# Editing a minibinder for a Nudix hydrolase domain

The target is a Nudix hydrolase domain-containing protein from Nitrobacteraceae, and the sequence used here may be just one domain of it. The binding site spans several strands, neighbouring loops and a few helical residues.

Target sequence: MSAGILAYRKGGARGLEVLLVHPGGPFWREKDDGAWSIPKGEIDANDVPENVAQREFAEELGPSASIGPLQALGEVRQRGGKRVIAFGGEGHFDPAALTSNTFDVEWPPRSGRRQSFPEVDRAEWFDIELARTKMLSAQVEFLDRLLAISAESVGK

Starting binder, 92 residues: MPPPELEAELERELGEYSKGRLLAVLRRGRGKSPEDLARAVASKADRLSELYMVRLFGDLPPPASPEEERRRERAARRIVRAAAREAIEEFR

Predicted starting complex, target first:
């Protein structure tokens, strides 16, 4: 099980925008639609999901990222039965300030060349409609849940 | 439906990518108990298997049957399991 944050911001005339991250490394460089995800991390024994989500948000984006009060978006079941719990919150982050942990891989395979790549190579704010095409399909449901919560708030 | 020859090259690339991602988990987990490390590796491996369903089969038609779907899932897990074994051996 993992926990993550669907960070949003008000995008002026475009309505809400959400922050998604893209996996780094040579394998993913040409994959765009369906490859983006909310920042998230695995839940260890005794972890509180909300705390893990906040920790992973900072770890994946770097120290300039901030997130306001969180609202539960529930969980979704990804392919293979894995569960993801998400929280929505108003976020502040400049994608140009992205800093990420790295990993080493022999690339190209069997070349003897070991290279270092960021775990997250891009972060971006997308309006909701574009986010539907960018996100892993199982996570798209979190967008609908965020919109439903926002609609209830606007009605008051 | 049998995988195309191109999928064999993708499997090798995914193997190296998976090993790199799993080694990073092990290296960041220094100081954790062996049980906590095993859980962290298993959790990352499950995540990679899900992503690989998209990469290996996302350009193909949907599976024609539940049997084909399970075959695709087993192929993705096999790649990741082999990479996990290699990462653990390298990490020692």
């Amino acid at each position: 099980m993992s926990a993550g944050i669907l960070a949003y911001r008000k995008g002026g005339a475009r309505g809400l925008e959400v922050l998604l991250v893209h996996p780094g490394g040579p394998f993913w460089r040409e994959k765009d639609d369906g490859a983006w995800s909310i920042p998230k991390g695995e839940i260890d024994a005794n972890d509180v999901p909300e705390n893990v989500a906040q920790r992973e948000f900072a770890e994946e984006l770097g120290p300039s990222a901030s997130i306001g009060p969180l609202q539960a978006l529930g969980e979704v079941r990804q392919r293979g039965g894995k569960r993801v719990i998400a929280f929505g919150g108003e976020g502040h982050f400049d994608p140009a300030a992205l800093t990420s942990n790295t990993f080493d891989v022999e690339w190209p395979p069997r070349s003897g060349r070991r290279q270092s790549f960021p775990e997250v190579d891009r972060a971006e704010w997308f309006d909701i409609e574009l986010a539907r095409t960018k996100m892993l399909s199982a996570q798209v449901e979190f967008l609908d849940r965020l919109l439903a919560i926002s609609a209830e708030s606007v009605g008051k | 439906m049998p995988p195309p020859e191109l999928e064999a090259e993708l499997e090798r690339e995914l193997g190296e990518y998976s090993k790199g991602r799993l080694l990073a988990v092990l290296r960041r987990g220094r100081g954790k108990s062996p049980e906590d490390l095993a859980r962290a590796v298993a959790s990352k491996a499950d995540r990679l298997s899900e992503l690989y369903m998209v990469r290996l089969f996302g350009d193909l038609p949907p599976p024609a049957s539940p049997e084909e779907e399970r075959r695709r899932e087993r192929a993705a897990r096999r790649i990741v399991r082999a990479a996990a074994r290699e990462a653990i051996e390298e990490f020692r």

All structures and binding outcomes here are computational predictions, not measurements. Each variant is built from and compared with the best design so far, called the parent. Edits always refer to the binder.

## 1. What does p.Arg47Asp do?

Result: This charge reversal is predicted to improve binding greatly. The starting design has no reliable placement on the target, whereas Asp47, on binder helix 2, forms salt bridges with target Lys40 and Lys82 and a hydrogen bond to Gln78. Those lysines probably welcome a carboxylate and repel arginine. This variant becomes the parent.

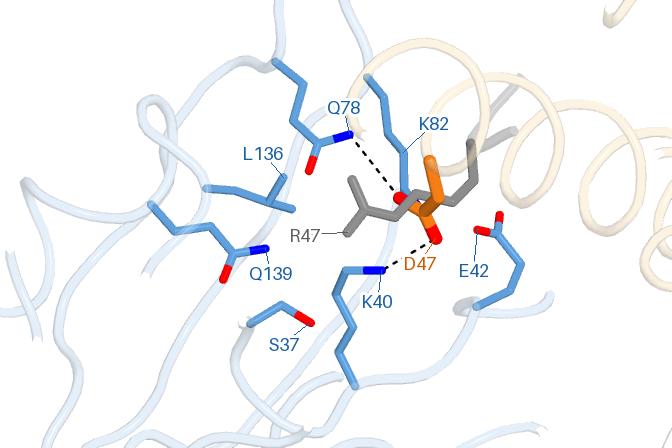
The p.Arg47Asp edit, with the old side chain gray, the new one orange, and target residues including Lys40, Gln78 and Lys82 blue. Here and below, any dashes link polar atoms that lie close in one sampled model; the text goes by what most predictions agree on, which may be fewer bonds.

## 2. How do p.Glu13Leu, p.Glu16Asp and p.Asp47Leu fare?

Result: Together they are predicted to impair binding severely. Leu13 keeps target Pro109 but loses Phe27 and Trp107, while Asp16 loses target Pro109. Leu47 only grazes target Lys40. Losing both of its salt bridges is a likely cause, though the edits are not separated.

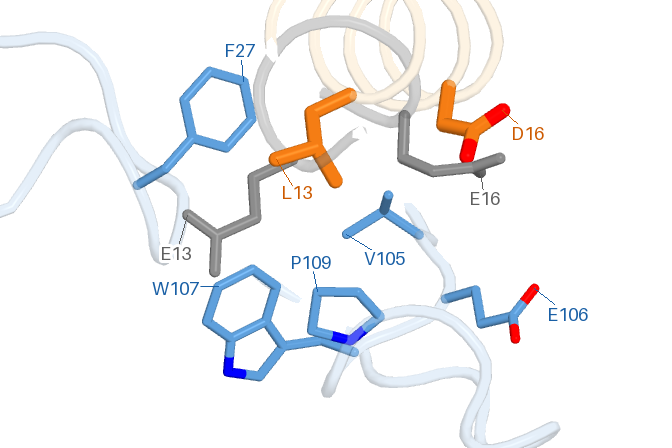
The p.Glu13Leu and p.Glu16Asp edits near target Phe27, Glu106, Trp107 and Pro109.

## 3. What comes of p.Ala40Ile and p.Asp46Glu?

Result: Predicted binding is essentially unchanged, so the parent stays. Ile40 rests against target Glu42, which alanine hardly reaches, and Glu46 touches target Gly80 as well as Lys82. The extra contact brings no evident benefit.

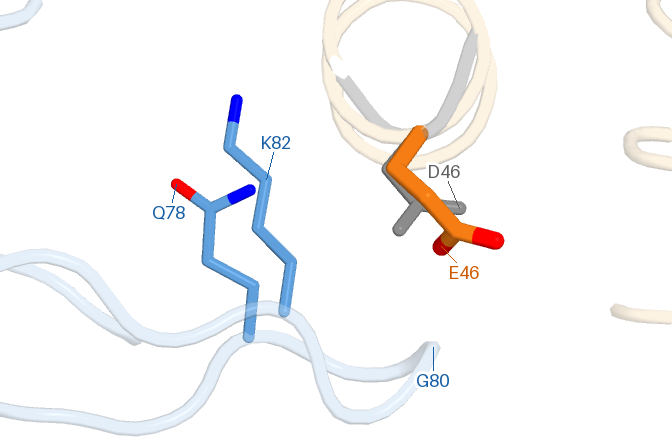
The p.Asp46Glu edit beside target Gln78, Gly80 and Lys82.

## 4. What about p.Tyr17Trp, p.Leu51Val and p.Arg55Phe?

Result: This variant is predicted to impair binding sharply. Trp17 keeps the hydrogen bond to the target's Gly24 backbone, but loses one to Trp28 and the packing against Phe27. Leu51 touches target Pro23, Trp28, Ala35 and Leu136, while the shorter valine retains only Trp28. Although Phe55 adds target Ala35, the fit to this largely nonpolar patch probably suffers overall.

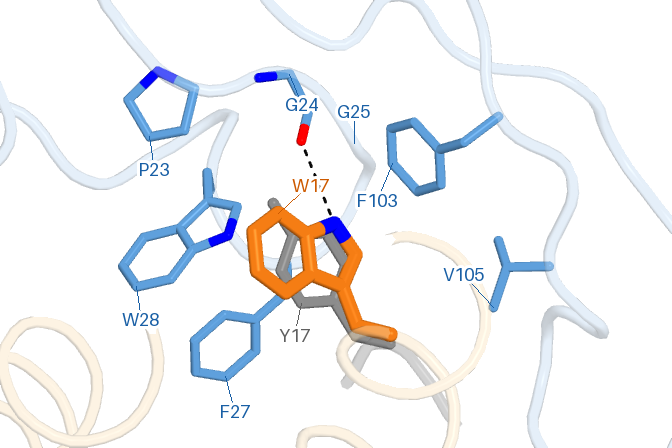
The p.Tyr17Trp edit among target Gly24, Phe27, Trp28 and Phe103.

## 5. What happens with p.Arg28Gln and p.Glu50Lys?

Result: The pair is predicted to impair binding heavily. Gln28 trades a salt bridge with target Glu119 for a hydrogen bond and loses Asn101 and Thr102. Lys50 still bonds to the backbone of target Arg79, but cannot pair with its charge. Losing two salt bridges while placing lysine near arginine may explain the drop.

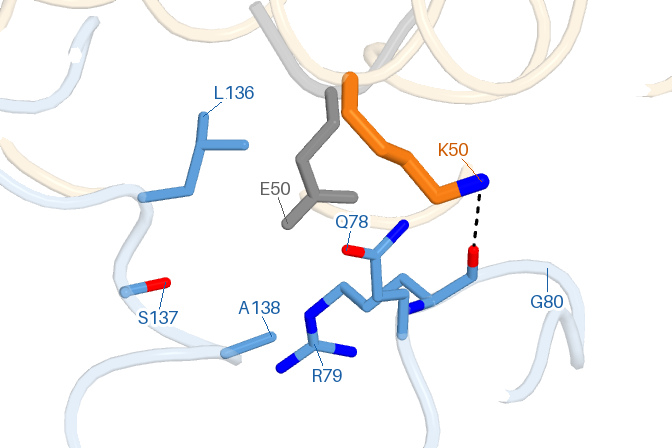
The p.Glu50Lys edit near target Gln78, Arg79 and Leu136.

## 6. What does p.Glu50His do alone?

Result: Modelled binding holds about level, and the parent is retained. His50 only brushes target Arg79 and Leu136, giving up glutamate's salt bridge and backbone hydrogen bond. Those bonds therefore appear dispensable.

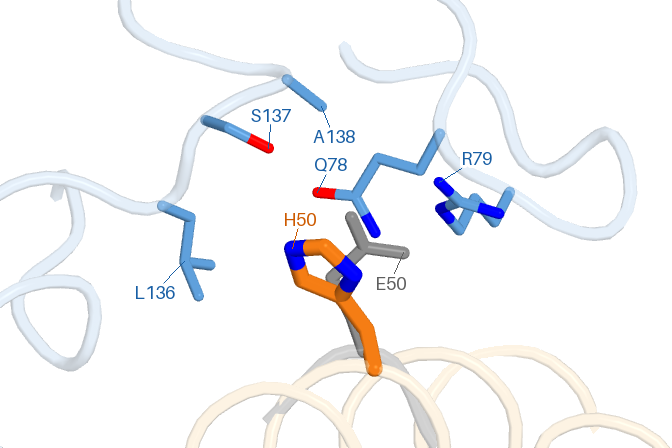
The p.Glu50His edit beside target Arg79 and Leu136.

## 7. How do p.Ala24Arg and p.Glu50Phe compare with the parent?

Result: They are predicted to impair binding. Phe50 lies against target Gln78, Arg79 and Leu136. Arg24 reaches target Glu119 and takes over the Asn101 and Thr102 contacts from binder Arg28, which now sits near target Arg55, Glu56 and Glu59. The binder's two arginines may compete for one spot, though phenylalanine could also be responsible.

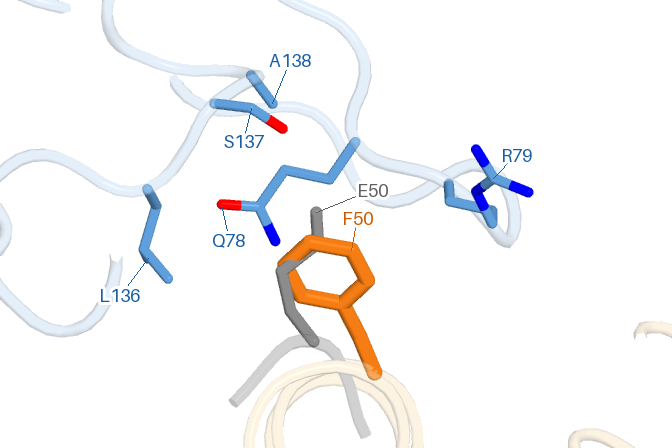
The p.Glu50Phe edit near target Gln78, Arg79 and Leu136.

## 8. What is the effect of p.Tyr17Arg?

Result: This single edit is predicted to impair binding drastically, and the binder can no longer be placed with confidence. In the parent, Tyr17 on helix 1 nestles against target Phe27, Trp28 and Phe103, and hydrogen bonds to Trp28 and the Gly24 backbone. A flexible, charged side chain apparently cannot replace that ring and hydroxyl.

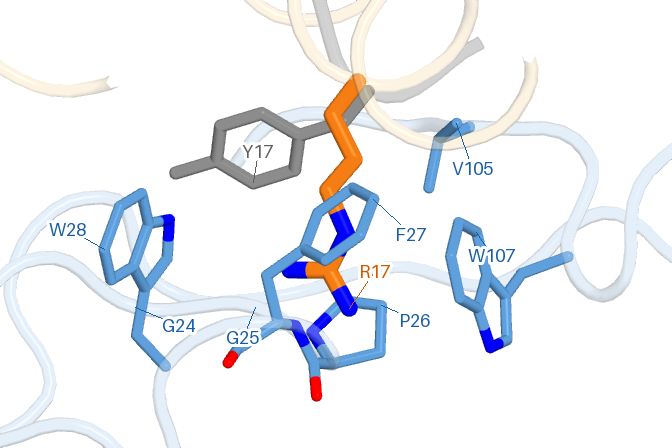
The p.Tyr17Arg variant laid onto the parent's pose, near target Gly24, Phe27 and Trp28.

## 9. What follows from p.Asp36Glu, p.Asp47Ile and p.Tyr52Asn?

Result: The trio is predicted to impair binding greatly. Glu36 loses the hydrogen bond to the target's Ala45 backbone, Asn52 loses target Trp28, and Ile47 merely skims target Lys40 and Lys82. Any of these could contribute, but the missing carboxylate echoes variant 2.

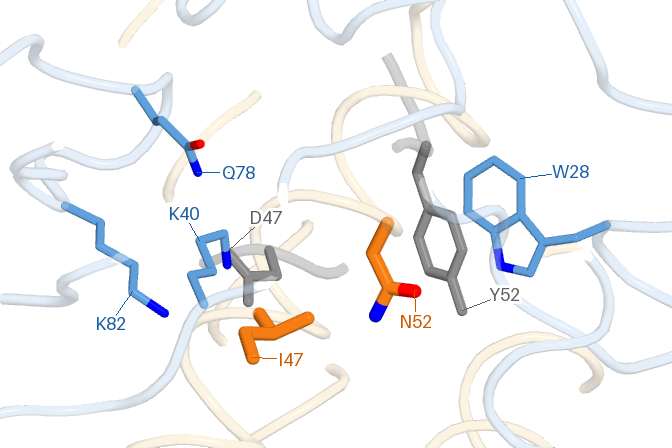
The p.Asp47Ile and p.Tyr52Asn edits with target Trp28, Lys40, Gln78 and Lys82.

## 10. How does p.Tyr52Phe fare?

Result: Little changes in predicted binding, and the edit is not carried forward. Either ring sits against target Trp28, suggesting that this tyrosine's hydroxyl is unnecessary.

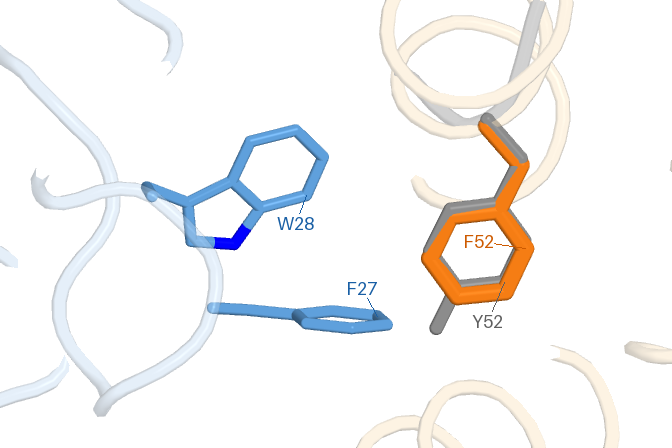
The p.Tyr52Phe edit beside target Phe27 and Trp28.

## 11. What about p.Glu13Gly, p.Arg55Met and p.Phe57Leu?

Result: The combination is predicted to improve binding and becomes the parent. Met55 keeps arginine's packing against target Phe27, Trp28 and Lys31 without putting a positive charge beside that lysine. Gly13 has less contact than glutamate, and loop position 57 has no consistent contact before or after. Charge relief might help, but the contacts do not identify which edit matters.

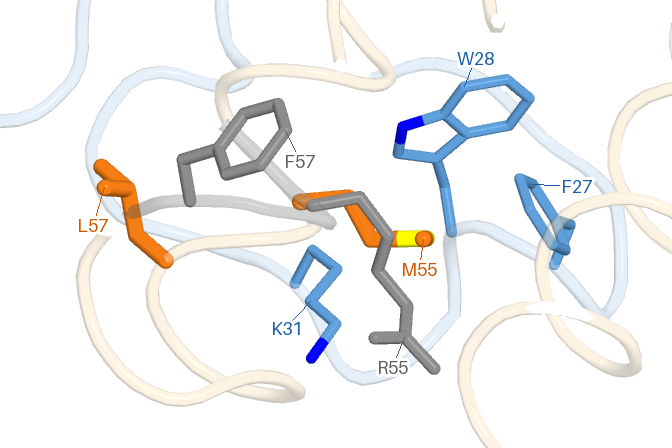
The p.Arg55Met and p.Phe57Leu edits with target Phe27, Trp28 and Lys31.

## 12. What do p.Asp47Ala and p.Val54Ser do?

Result: These edits are predicted to impair binding severely. Ala47 cannot make the bonds to target Lys40, Lys82 and Gln78, and Ser54 loses valine's contact with target Gly34. Removing aspartate is again the likeliest explanation, although serine may add to the cost.

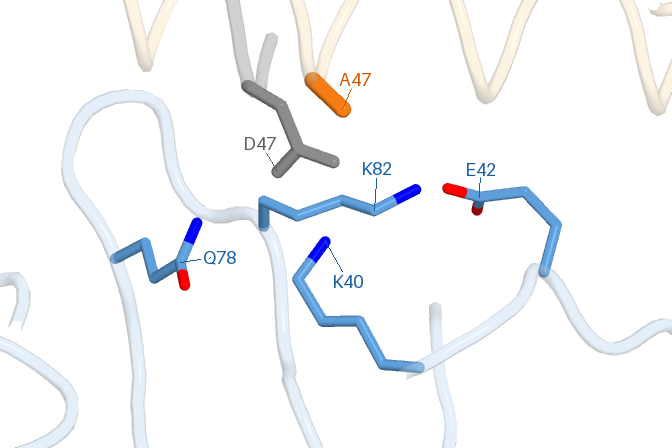
The p.Asp47Ala edit near target Lys40, Glu42, Gln78 and Lys82.

## 13. What comes of p.Asp47Phe, p.Met55Thr and p.Arg77Tyr?

Result: The set is predicted to impair binding by a wide margin. Phe47 leans on target Lys40 and Leu136 but forms no salt bridges. Thr55 exchanges target Phe27, Trp28 and Lys31 for Ala35. A new hydrogen bond from Tyr77 on helix 3 to the target's Gly80 backbone apparently cannot compensate.

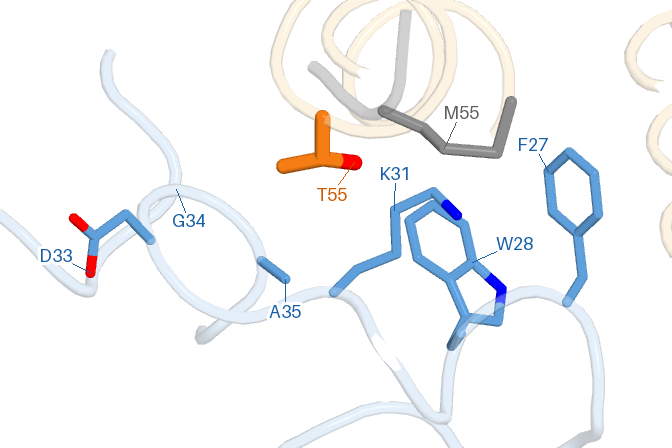
The p.Met55Thr edit near target Phe27, Trp28, Lys31 and Ala35.

## 14. What happens with p.Met55Arg and p.Ile79Val?

Result: This pair is predicted to improve binding, and both edits are carried forward. The restored Arg55 keeps methionine's packing partners and adds hydrogen bonds to the target's Phe27 backbone and, through its own backbone, to target Lys31. The backbone of binder Leu57 also bonds to that lysine. Position 79 makes no lasting target contact, though an indirect effect is possible. Evidently the nearby like charge is tolerable, which weakens charge relief as an explanation for variant 11.

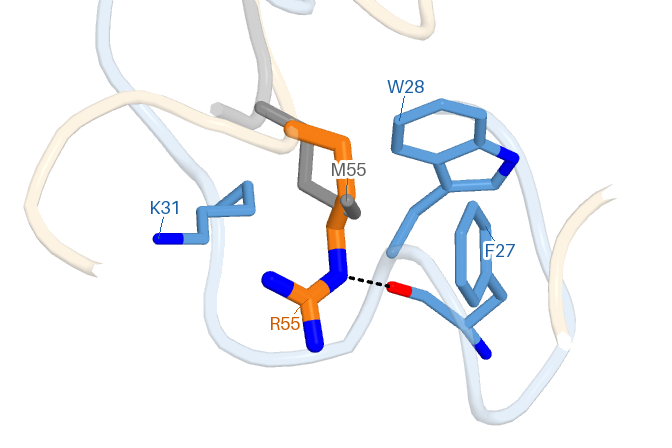
The p.Met55Arg edit beside target Phe27, Trp28 and Lys31.

## 15. How do p.Lys32Leu and p.Glu69Asp fare?

Result: Binding is predicted to stay much the same, so the parent stands. Leu32 gives up a loop salt bridge with target Asp44, while Asp69 preserves the one with target Arg79. The loop's charge pair seems to matter little.

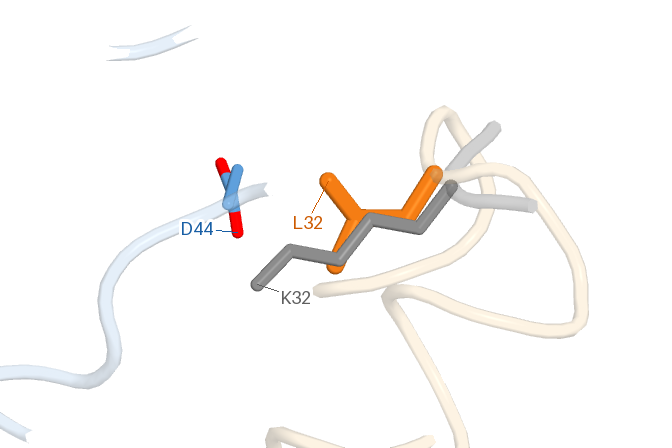
The p.Lys32Leu edit beside target Asp44.

## What this target wants from a binder

The best design is variant 14, which carries p.Glu13Gly, p.Arg47Asp, p.Phe57Leu and p.Ile79Val relative to the start. It is predicted to bind far better than the starting design, with a confidently modelled interface.

Final sequence: MPPPELEAELERGLGEYSKGRLLAVLRRGRGKSPEDLARAVASKADDLSELYMVRLLGDLPPPASPEEERRRERAARRVVRAAAREAIEEFR

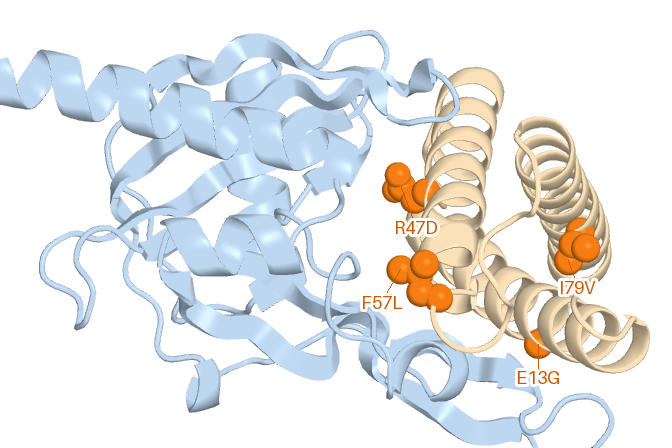
The final complex, with the target pale blue, the binder pale orange, and side chains that differ from the start as orange spheres.

The predictions favor two binder anchors, each supported by a single-edit variant. Asp47 supplies a carboxylate to target Lys40 and Lys82, and Tyr17 sets a hydrogen-bonding aromatic side chain against target Phe27, Trp28 and Phe103. Arginine fares poorly at either position, as does every variant with a nonpolar residue at 47.

Evidence from combined edits is less certain, but favors binder Leu51 and a long side chain at 55, arginine or methionine, against the target's Trp28 patch. It also supports keeping binder Arg28 near target Glu119.

Binder position 52 accepts phenylalanine, and 50 accepts histidine, while lysine and phenylalanine at 50 appear only in poorer variants. Positions 32, 40, 46 and 69 tolerate the edits tried. Above all, the predictions favor keeping the two anchors and avoiding edits that trade them for contacts elsewhere.